Engineer: This site on a cupin domain-containing protein from Novosphingobium is mostly loops, with an aromatic ring and a proline among polar and charged side chains. How does a nanobody cover the greasy parts without leaving polar groups unpaired?

The target sequence is MAVHVVYARADGHSCLAPVTVRSAPEYGDPPLSTPGWRTLVWDIGPLVDPFHTSKGCGSFQLVLEGALRIRVTGGSLREAIARPGDAFVFVDTQGQGHEASRLEGTPLTALNLRFPPDWDAVRQPFADWPEEAVPFPAPNR

The starting nanobody is QVQLQESGGGLVQAGGSLRLSCAASGSTVSTNVVTWYRQAPGKQREWVATMLTDGSTNYASSVEGRFTLSRDNAKNTVYLQMNSLKPEDTAVYYCNLLKNFDLYWGQGTQVTVSS

Here is the predicted structure of the unmutated complex.
């Protein structure tokens, strides 16, 4: 399972970085809650979703079928492909965003888990989180 | 060749307003991501606001609620409406266009906010 975080830098670029999923013995930490989840199906329409930011507080997206390519404009790693069993952590909620594409002729099916408005909780399941990542705004109430 | 021309800068009193323009040639603003940056003397270039191809916008926290992006596709121009200007908004403002993963920059326009 390969997992990449798609995050915003303060300069408005989105970047990619690999992250490590924490081992099962760390399940003593509070579980991440999700406001909701769904299966996403991208089997018709354009192969490319042009540059856009993550909605709300972002999401965890696990590829089930097909392949998802994410391209960014910041950092040294400009592209990553998630295949079945791989995931993206989308948290680039500001700036220029990322480009998403499905591979030609291949339907994409993914599980999408929306993040709660809690930056620390969202990061907790993953090690090697990039320090420069701009957090999504915490609720200011 | 993509070229960007910023205009609309000038001297304004605190609390005043200015509208910056970024006119593009050699590419279209509606099919590319357009971003405003600013750079004050002795400081690093700072991201200000981005307009995405679907027309959605997002802003740095320092300007949100005061600055508004808009686009005129017929004139191939993106505007930055700057209201409630503060002395800390004083900078050279740069327009940037993202096309085919390349970044194109304008020459900048000076904004000076006096107290």
């Amino acid at each position: 399972m390969a997992v990449h975080v798609v995050y915003a830098r303060a300069d408005g670029h989105s970047c990619l970085a690999p992250v490590t999923v924490r081992s099962a013995p760390e399940y003593g930490d509070p579980p991440l809650s999700t406001p909701g989840w769904r299966t996403l199906v991208w089997d018709i329409g354009p192969l490319v979703d042009p540059f856009h930011t993550s909605k709300g507080c972002g999401s965890f997206q696990l590829v089930l079928e097909g392949a998802l390519r994410i391209r960014v404009t910041g950092g040294s790693l400009r592209e990553a492909i998630a295949r079945p069993g791989d995931a993206f952590v989308f948290v680039d909620t500001q700036g220029q965003g990322h480009e998403a594409s499905r591979l030609e002729g291949t339907p994409l099916t993914a599980l999408n888990l929306r993040f709660p408005p809690d930056w620390d909780a969202v990061r907790q399941p993953f090690a090697d989180w990039p320090e420069e990542a701009v957090p999504f705004p915490a609720p200011n109430r | 060749q993509v070229q960007l021309q910023e205009s609309g800068g000038g001297l304004v009193q605190a609390g005043g307003s200015l509208r910056l323009s970024c006119a593009a040639s050699g590419s279209t603003v509606s099919t590319n991501v357009v971003t405003w940056y600013r750079q004050a003397p002795g400081k690093q270039r700072e991201w200000v606001a981005t307009m995405l191809t679907d027309g959605s916008t997002n802003y740095a926290s320092s300007v949100e609620g005061r600055f508004t992006l808009s686009r005129d596709n017929a004139k191939n121009t993106v505007y930055l409406q700057m209201n409630s200007l503060k002395p800390e908004d004083t900078a050279v403002y740069y327009c940037n266009l993202l096309k085919n993963f390349d970044l194109y920059w304008g020459q900048g326009t000076q904004v000076t906010v006096s107290s």

Analyst: Every structure here is computed, and each verdict on binding is drawn from those models rather than measured. Numbering runs sequentially along each chain, not by an antibody scheme.

At the start, binder Val33, Leu98 and Phe101 lie against target Phe51. Binder Thr35 hydrogen-bonds to target Gln96, while binder Trp47, Thr50 and Asn58 cover the target loop from Gln94 to Gln96. This design is the baseline until a trial improves on it.

Engineer: What do p.Val33Ala, p.Leu52Tyr, p.Thr53Tyr and p.Phe101Tyr do across the three CDRs?

Analyst: They are predicted to diminish binding sharply, and no reliable complex emerges. Alanine offers less surface to target Phe51 and Gln96, and the tyrosines add bulk or a hydroxyl nearby. No single swap can be blamed.

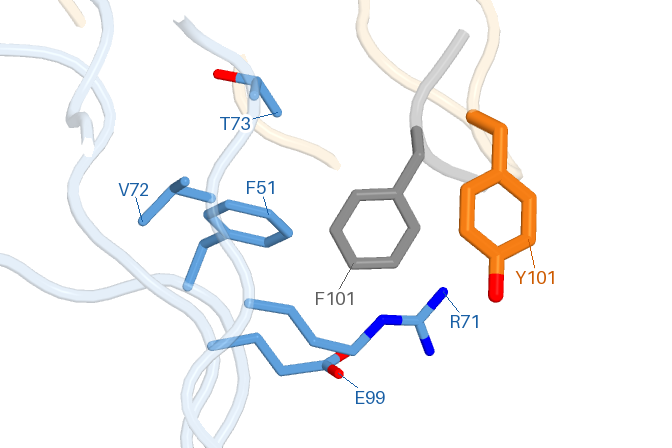
The p.Phe101Tyr swap near target Phe51, Arg71 and Glu99, with the old side chain gray, the new one orange and target residues blue. Dashes in these pictures mark polar contacts in a single prediction; the text goes by what most predictions agree on, which may be fewer bonds.

Engineer: And p.Val33Ile, p.Leu52Val, p.Asn58Leu and p.Phe101Gln?

Analyst: That is a much poorer predicted binder, with no dependable pose. Leucine cannot make binder Asn58's side-chain hydrogen bond to the backbone of target Gly95, and glutamine puts a polar group where a ring meets target Phe51. Either might contribute.

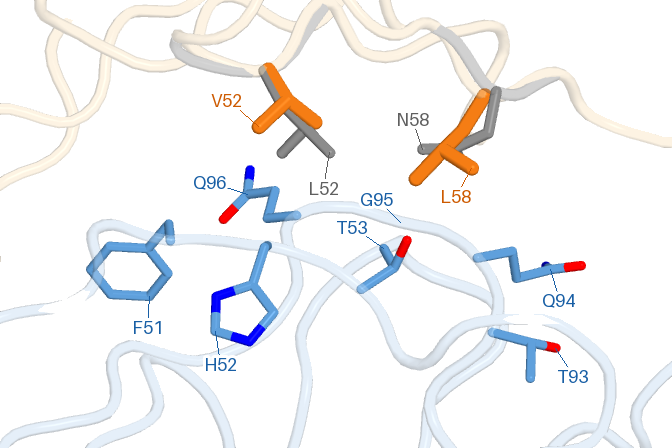
The p.Asn58Leu and p.Leu52Val swaps near target His52, Gln94, Gly95 and Gln96.

Engineer: What about p.Asp102Asn alone, in CDR3?

Analyst: Predicted affinity is essentially unchanged, so the baseline stays. Neither side chain keeps steady contact with the target, which probably explains why removing the charge matters little.

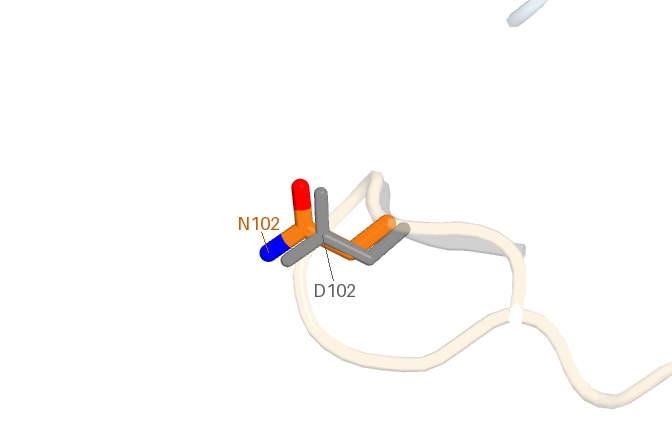
The p.Asp102Asn swap, with no target residue close enough to draw.

Engineer: How do p.Leu52Pro, p.Thr53Glu and p.Asn58Asp in CDR2 fare with p.Leu103Tyr in CDR3?

Analyst: Predicted affinity decreases greatly, and the placement becomes uncertain. Binder Leu52 normally rests against target His52 and Gln96. Proline would shorten that reach and constrain the backbone, while the two acids add charges that may lack partners.

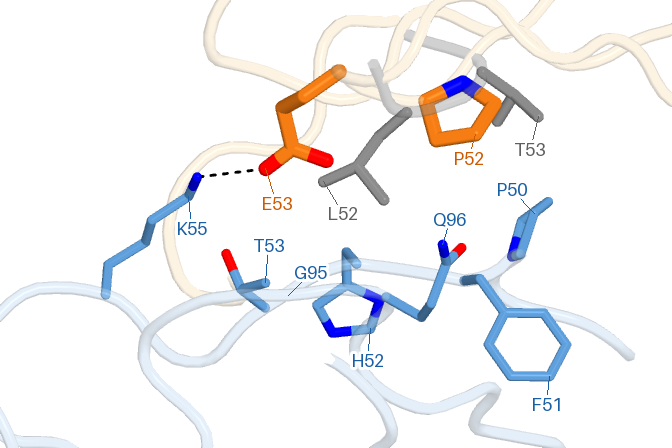
The p.Leu52Pro and p.Thr53Glu swaps near target Pro50, Phe51 and His52.

Engineer: What does p.Phe101Ile do in CDR3?

Analyst: It is predicted to strengthen binding and becomes the baseline. Isoleucine keeps the ring's contacts with target Phe51 and Arg71 but gives up target Glu99. Elsewhere, binder Asp54 gains a salt bridge to target Lys55, binder Asn96 hydrogen-bonds to target Gln96, and binder Leu52 reaches target Thr53, though binder Asn58 stops packing against target Gly95. The smaller hydrophobic side chain may let the nanobody settle differently.

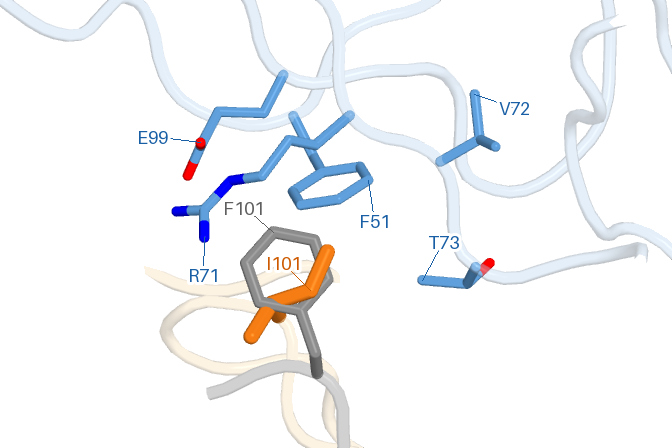
The p.Phe101Ile swap near target Phe51, Arg71 and Glu99.

Engineer: And p.Ile101Tyr at the same position?

Analyst: This variant is predicted to bind far more weakly. Tyrosine still touches target Phe51 and Arg71, and even hydrogen-bonds to target Glu99. But the salt bridge goes, and binder Asn96 and Leu98 both lose their hold on target Gln96. Since phenylalanine is tolerated here, accommodating the hydroxyl may be the problem. An extra hydrogen bond need not improve an interface.

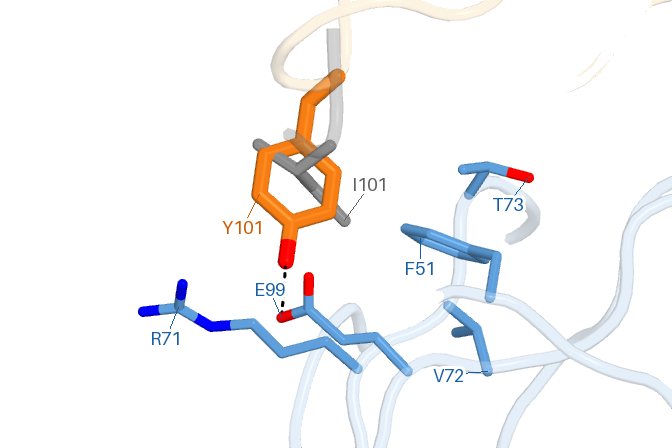
The p.Ile101Tyr swap near target Phe51, Arg71 and Glu99.

Engineer: What happens with p.Thr53Pro in CDR2?

Analyst: Predicted binding holds about level, and the swap is not kept. Proline grazes target Pro50 and Phe51, where threonine has no steady contact, and binder Leu52 picks up target His52. Against that, the salt bridge disappears and binder Ile101 leaves target Phe51. The gains and losses may cancel.

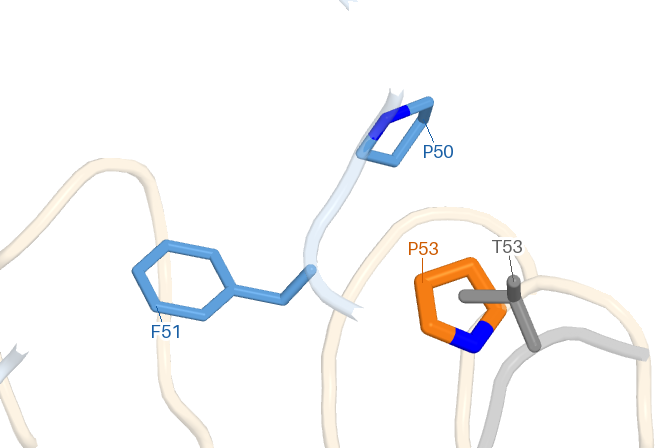
The p.Thr53Pro swap near target Pro50 and Phe51.

Engineer: Take p.Thr35His, p.Thr50Ser, p.Asn96Ile and p.Leu98Asp, spread over the CDRs.

Analyst: They are predicted to weaken binding greatly, and the nanobody adopts a different pose. Binder His35 now meets target Phe51, binder Ser50 hydrogen-bonds to target Gln96, binder Ile96 touches target Pro50, and binder Asp98 hydrogen-bonds to target Thr53. These contacts apparently cannot replace the original bonds from binder Thr35 and Asn96 to target Gln96, or the leucine's cover over target Phe51.

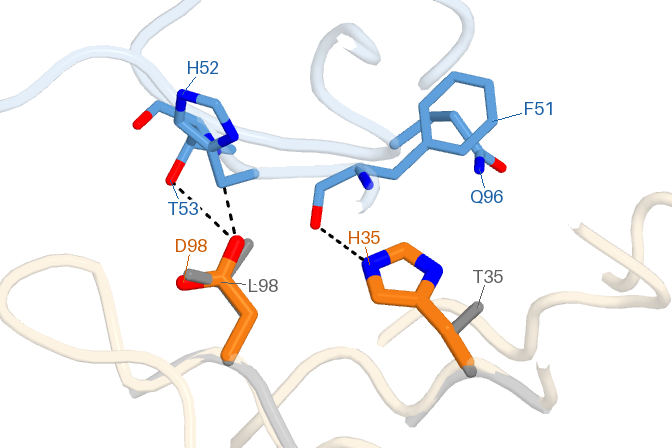
The p.Leu98Asp and p.Thr35His swaps near target Phe51, His52, Thr53 and Gln96.

Engineer: What about p.Val33Ser and p.Thr35Tyr in CDR1, with p.Asn96Leu and p.Ile101Ala in CDR3?

Analyst: The result is a far poorer predicted binder that has no convincing pose. Three swaps replace residues touching target Gln96, including two hydrogen-bond partners. Alanine also leaves little to lay against target Phe51 and Arg71. Their separate effects are unknown.

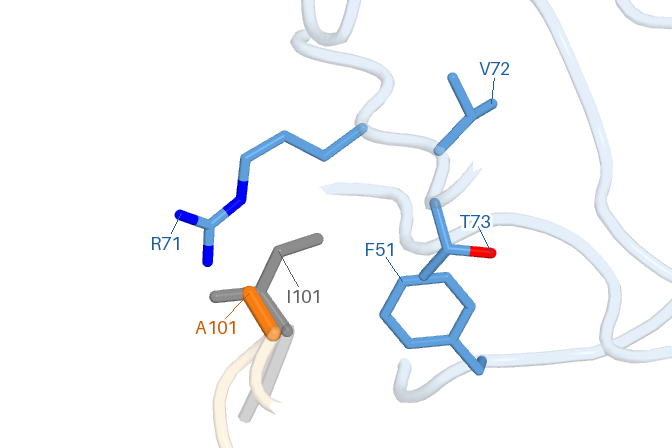
The p.Ile101Ala swap near target Phe51, Arg71 and Thr73.

Engineer: Does p.Leu103Ser in CDR3 change anything?

Analyst: Predicted affinity stays about the same, as does the baseline. Leucine only brushes target His13 and Gln96, and serine makes no lasting contact. The salt bridge to target Lys55 is lost again, suggesting that it contributes little.

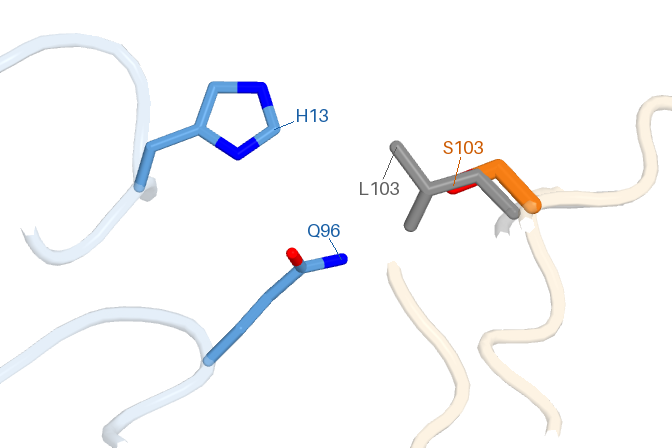
The p.Leu103Ser swap near target His13 and Gln96.

Engineer: How about p.Thr50Gln and p.Asn58Arg in CDR2, plus p.Leu98Phe and p.Ile101Val in CDR3?

Analyst: Together they are predicted to diminish binding severely, leaving the docking unresolved. Longer side chains replace two compact ones beside target Gly95, and both CDR3 contacts with target Phe51 change shape. Crowding is plausible but unproven.

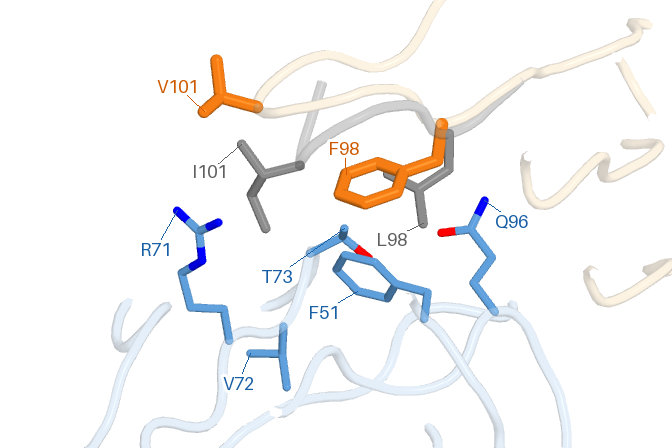
The p.Leu98Phe and p.Ile101Val swaps near target Phe51, Arg71 and Thr73.

Engineer: And p.Thr50Tyr by itself, in CDR2?

Analyst: Predicted affinity decreases steeply, and this one swap is enough to lose a trustworthy pose. Binder Thr50 sits against target Gly95. Glycine has no side chain, so the binder approaches the backbone closely, probably leaving no room for a ring.

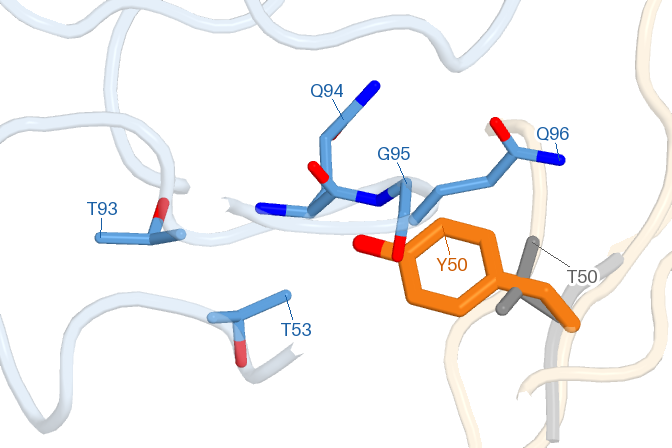
The p.Thr50Tyr swap near target Gln94, Gly95 and Gln96.

Engineer: What comes of p.Thr31Asn, p.Asn58Thr, p.Leu98Gly and p.Ile101Phe, across the CDRs?

Analyst: That design is predicted to bind much more weakly, without a credible pose. Binder Thr31 has no steady contact to lose, and phenylalanine at 101 fits in the starting design. Suspicion therefore falls on glycine, which removes the side chain touching target Phe51, Thr73 and Gln96, and on threonine, which may not reach the backbone of target Gly95.

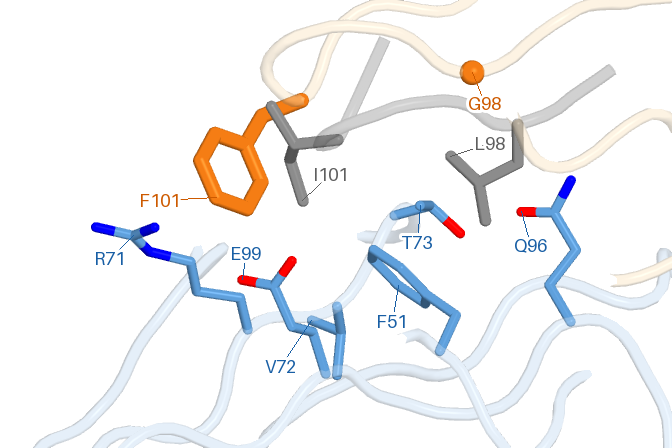
The p.Ile101Phe and p.Leu98Gly swaps near target Phe51, Arg71, Thr73 and Gln96.

Engineer: What about p.Thr53Pro in CDR2 with p.Ile101Phe, p.Asp102Asn and p.Leu103Asp in CDR3?

Analyst: This combination is predicted to boost binding, and all four swaps enter the baseline. Binder Pro53 now rests on target Pro50, and binder Phe101 reaches target Thr73 and Glu99 as well as Phe51 and Arg71. Binder Asn102 and Asp103 make no steady contact.

Binder Leu52 gains target His52, and binder Asn58 packs against target Gly95 again. The salt bridge goes, along with hydrogen bonds from binder Tyr37 to the target Asp11 backbone and from binder Asn96 to target Gln96. Broader packing may outweigh those losses, but no swap earns the credit alone.

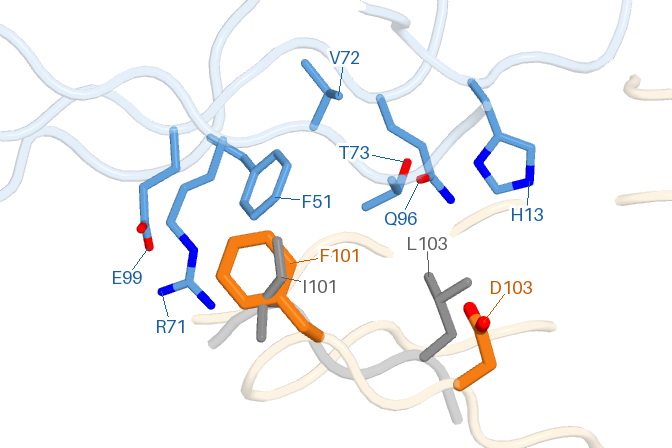
The p.Ile101Phe and p.Leu103Asp swaps near target His13, Phe51, Arg71, Thr73 and Glu99.

Engineer: And p.Leu52Pro and p.Pro53Val in CDR2, with p.Asn96Tyr and p.Leu98Ile in CDR3?

Analyst: They are predicted to weaken binding markedly, and no pose is well supported. Both leucines touching target Phe51 are replaced, as is the proline against target Pro50. Tyrosine adds bulk where asparagine only skims target Gln96. The replacements are largely hydrophobic, so shape probably matters too.

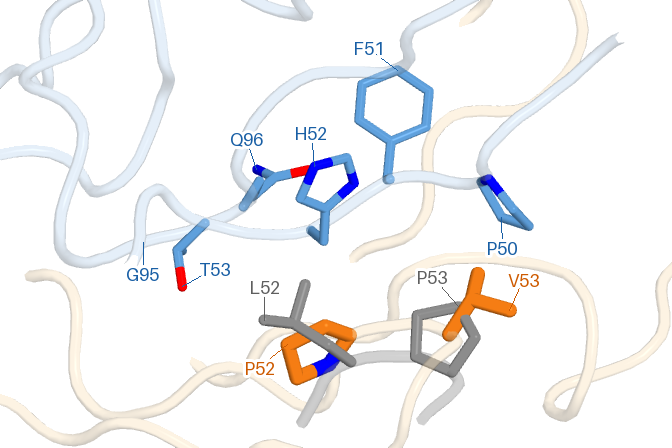
The p.Leu52Pro and p.Pro53Val swaps near target Pro50, Phe51, His52 and Gln96.

Engineer: Which design comes out best?

Analyst: The one that differs from the start by p.Thr53Pro, p.Asp102Asn and p.Leu103Asp, with binder Phe101 restored. It is predicted to bind far more tightly than the start, and its interface is confidently modelled.

Its sequence is QVQLQESGGGLVQAGGSLRLSCAASGSTVSTNVVTWYRQAPGKQREWVATMLPDGSTNYASSVEGRFTLSRDNAKNTVYLQMNSLKPEDTAVYYCNLLKNFNDYWGQGTQVTVSS

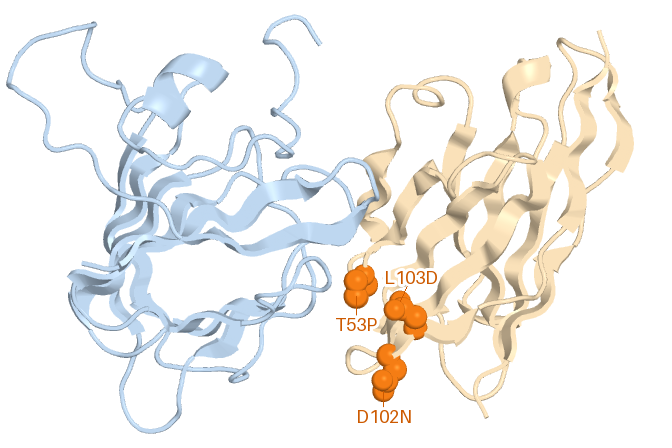
The whole final complex, with the target pale blue, the binder pale orange and side chains that differ from the start as orange spheres.

Engineer: So what does this target want from a binder?

Analyst: The predictions favor hydrophobic cover for target Phe51 from binder Val33, Leu52, Leu98 and Phe101, with binder Pro53 against target Pro50. Binder position 101 suits phenylalanine or isoleucine, depending on its neighbors.

Along the target's Gln94 to Gln96 loop, they favor binder Trp47 and a compact Thr50 for packing, with binder Thr35 hydrogen-bonding to target Gln96 and binder Asn58 to the target Gly95 backbone. Much of this rests on contacts and grouped swaps rather than isolated changes.

Binder positions 102 and 103 tolerate small polar residues, and the salt bridge to target Lys55 appears dispensable. The predictions argue against tyrosine at binder position 50 or 101, and against replacing several core contacts at once.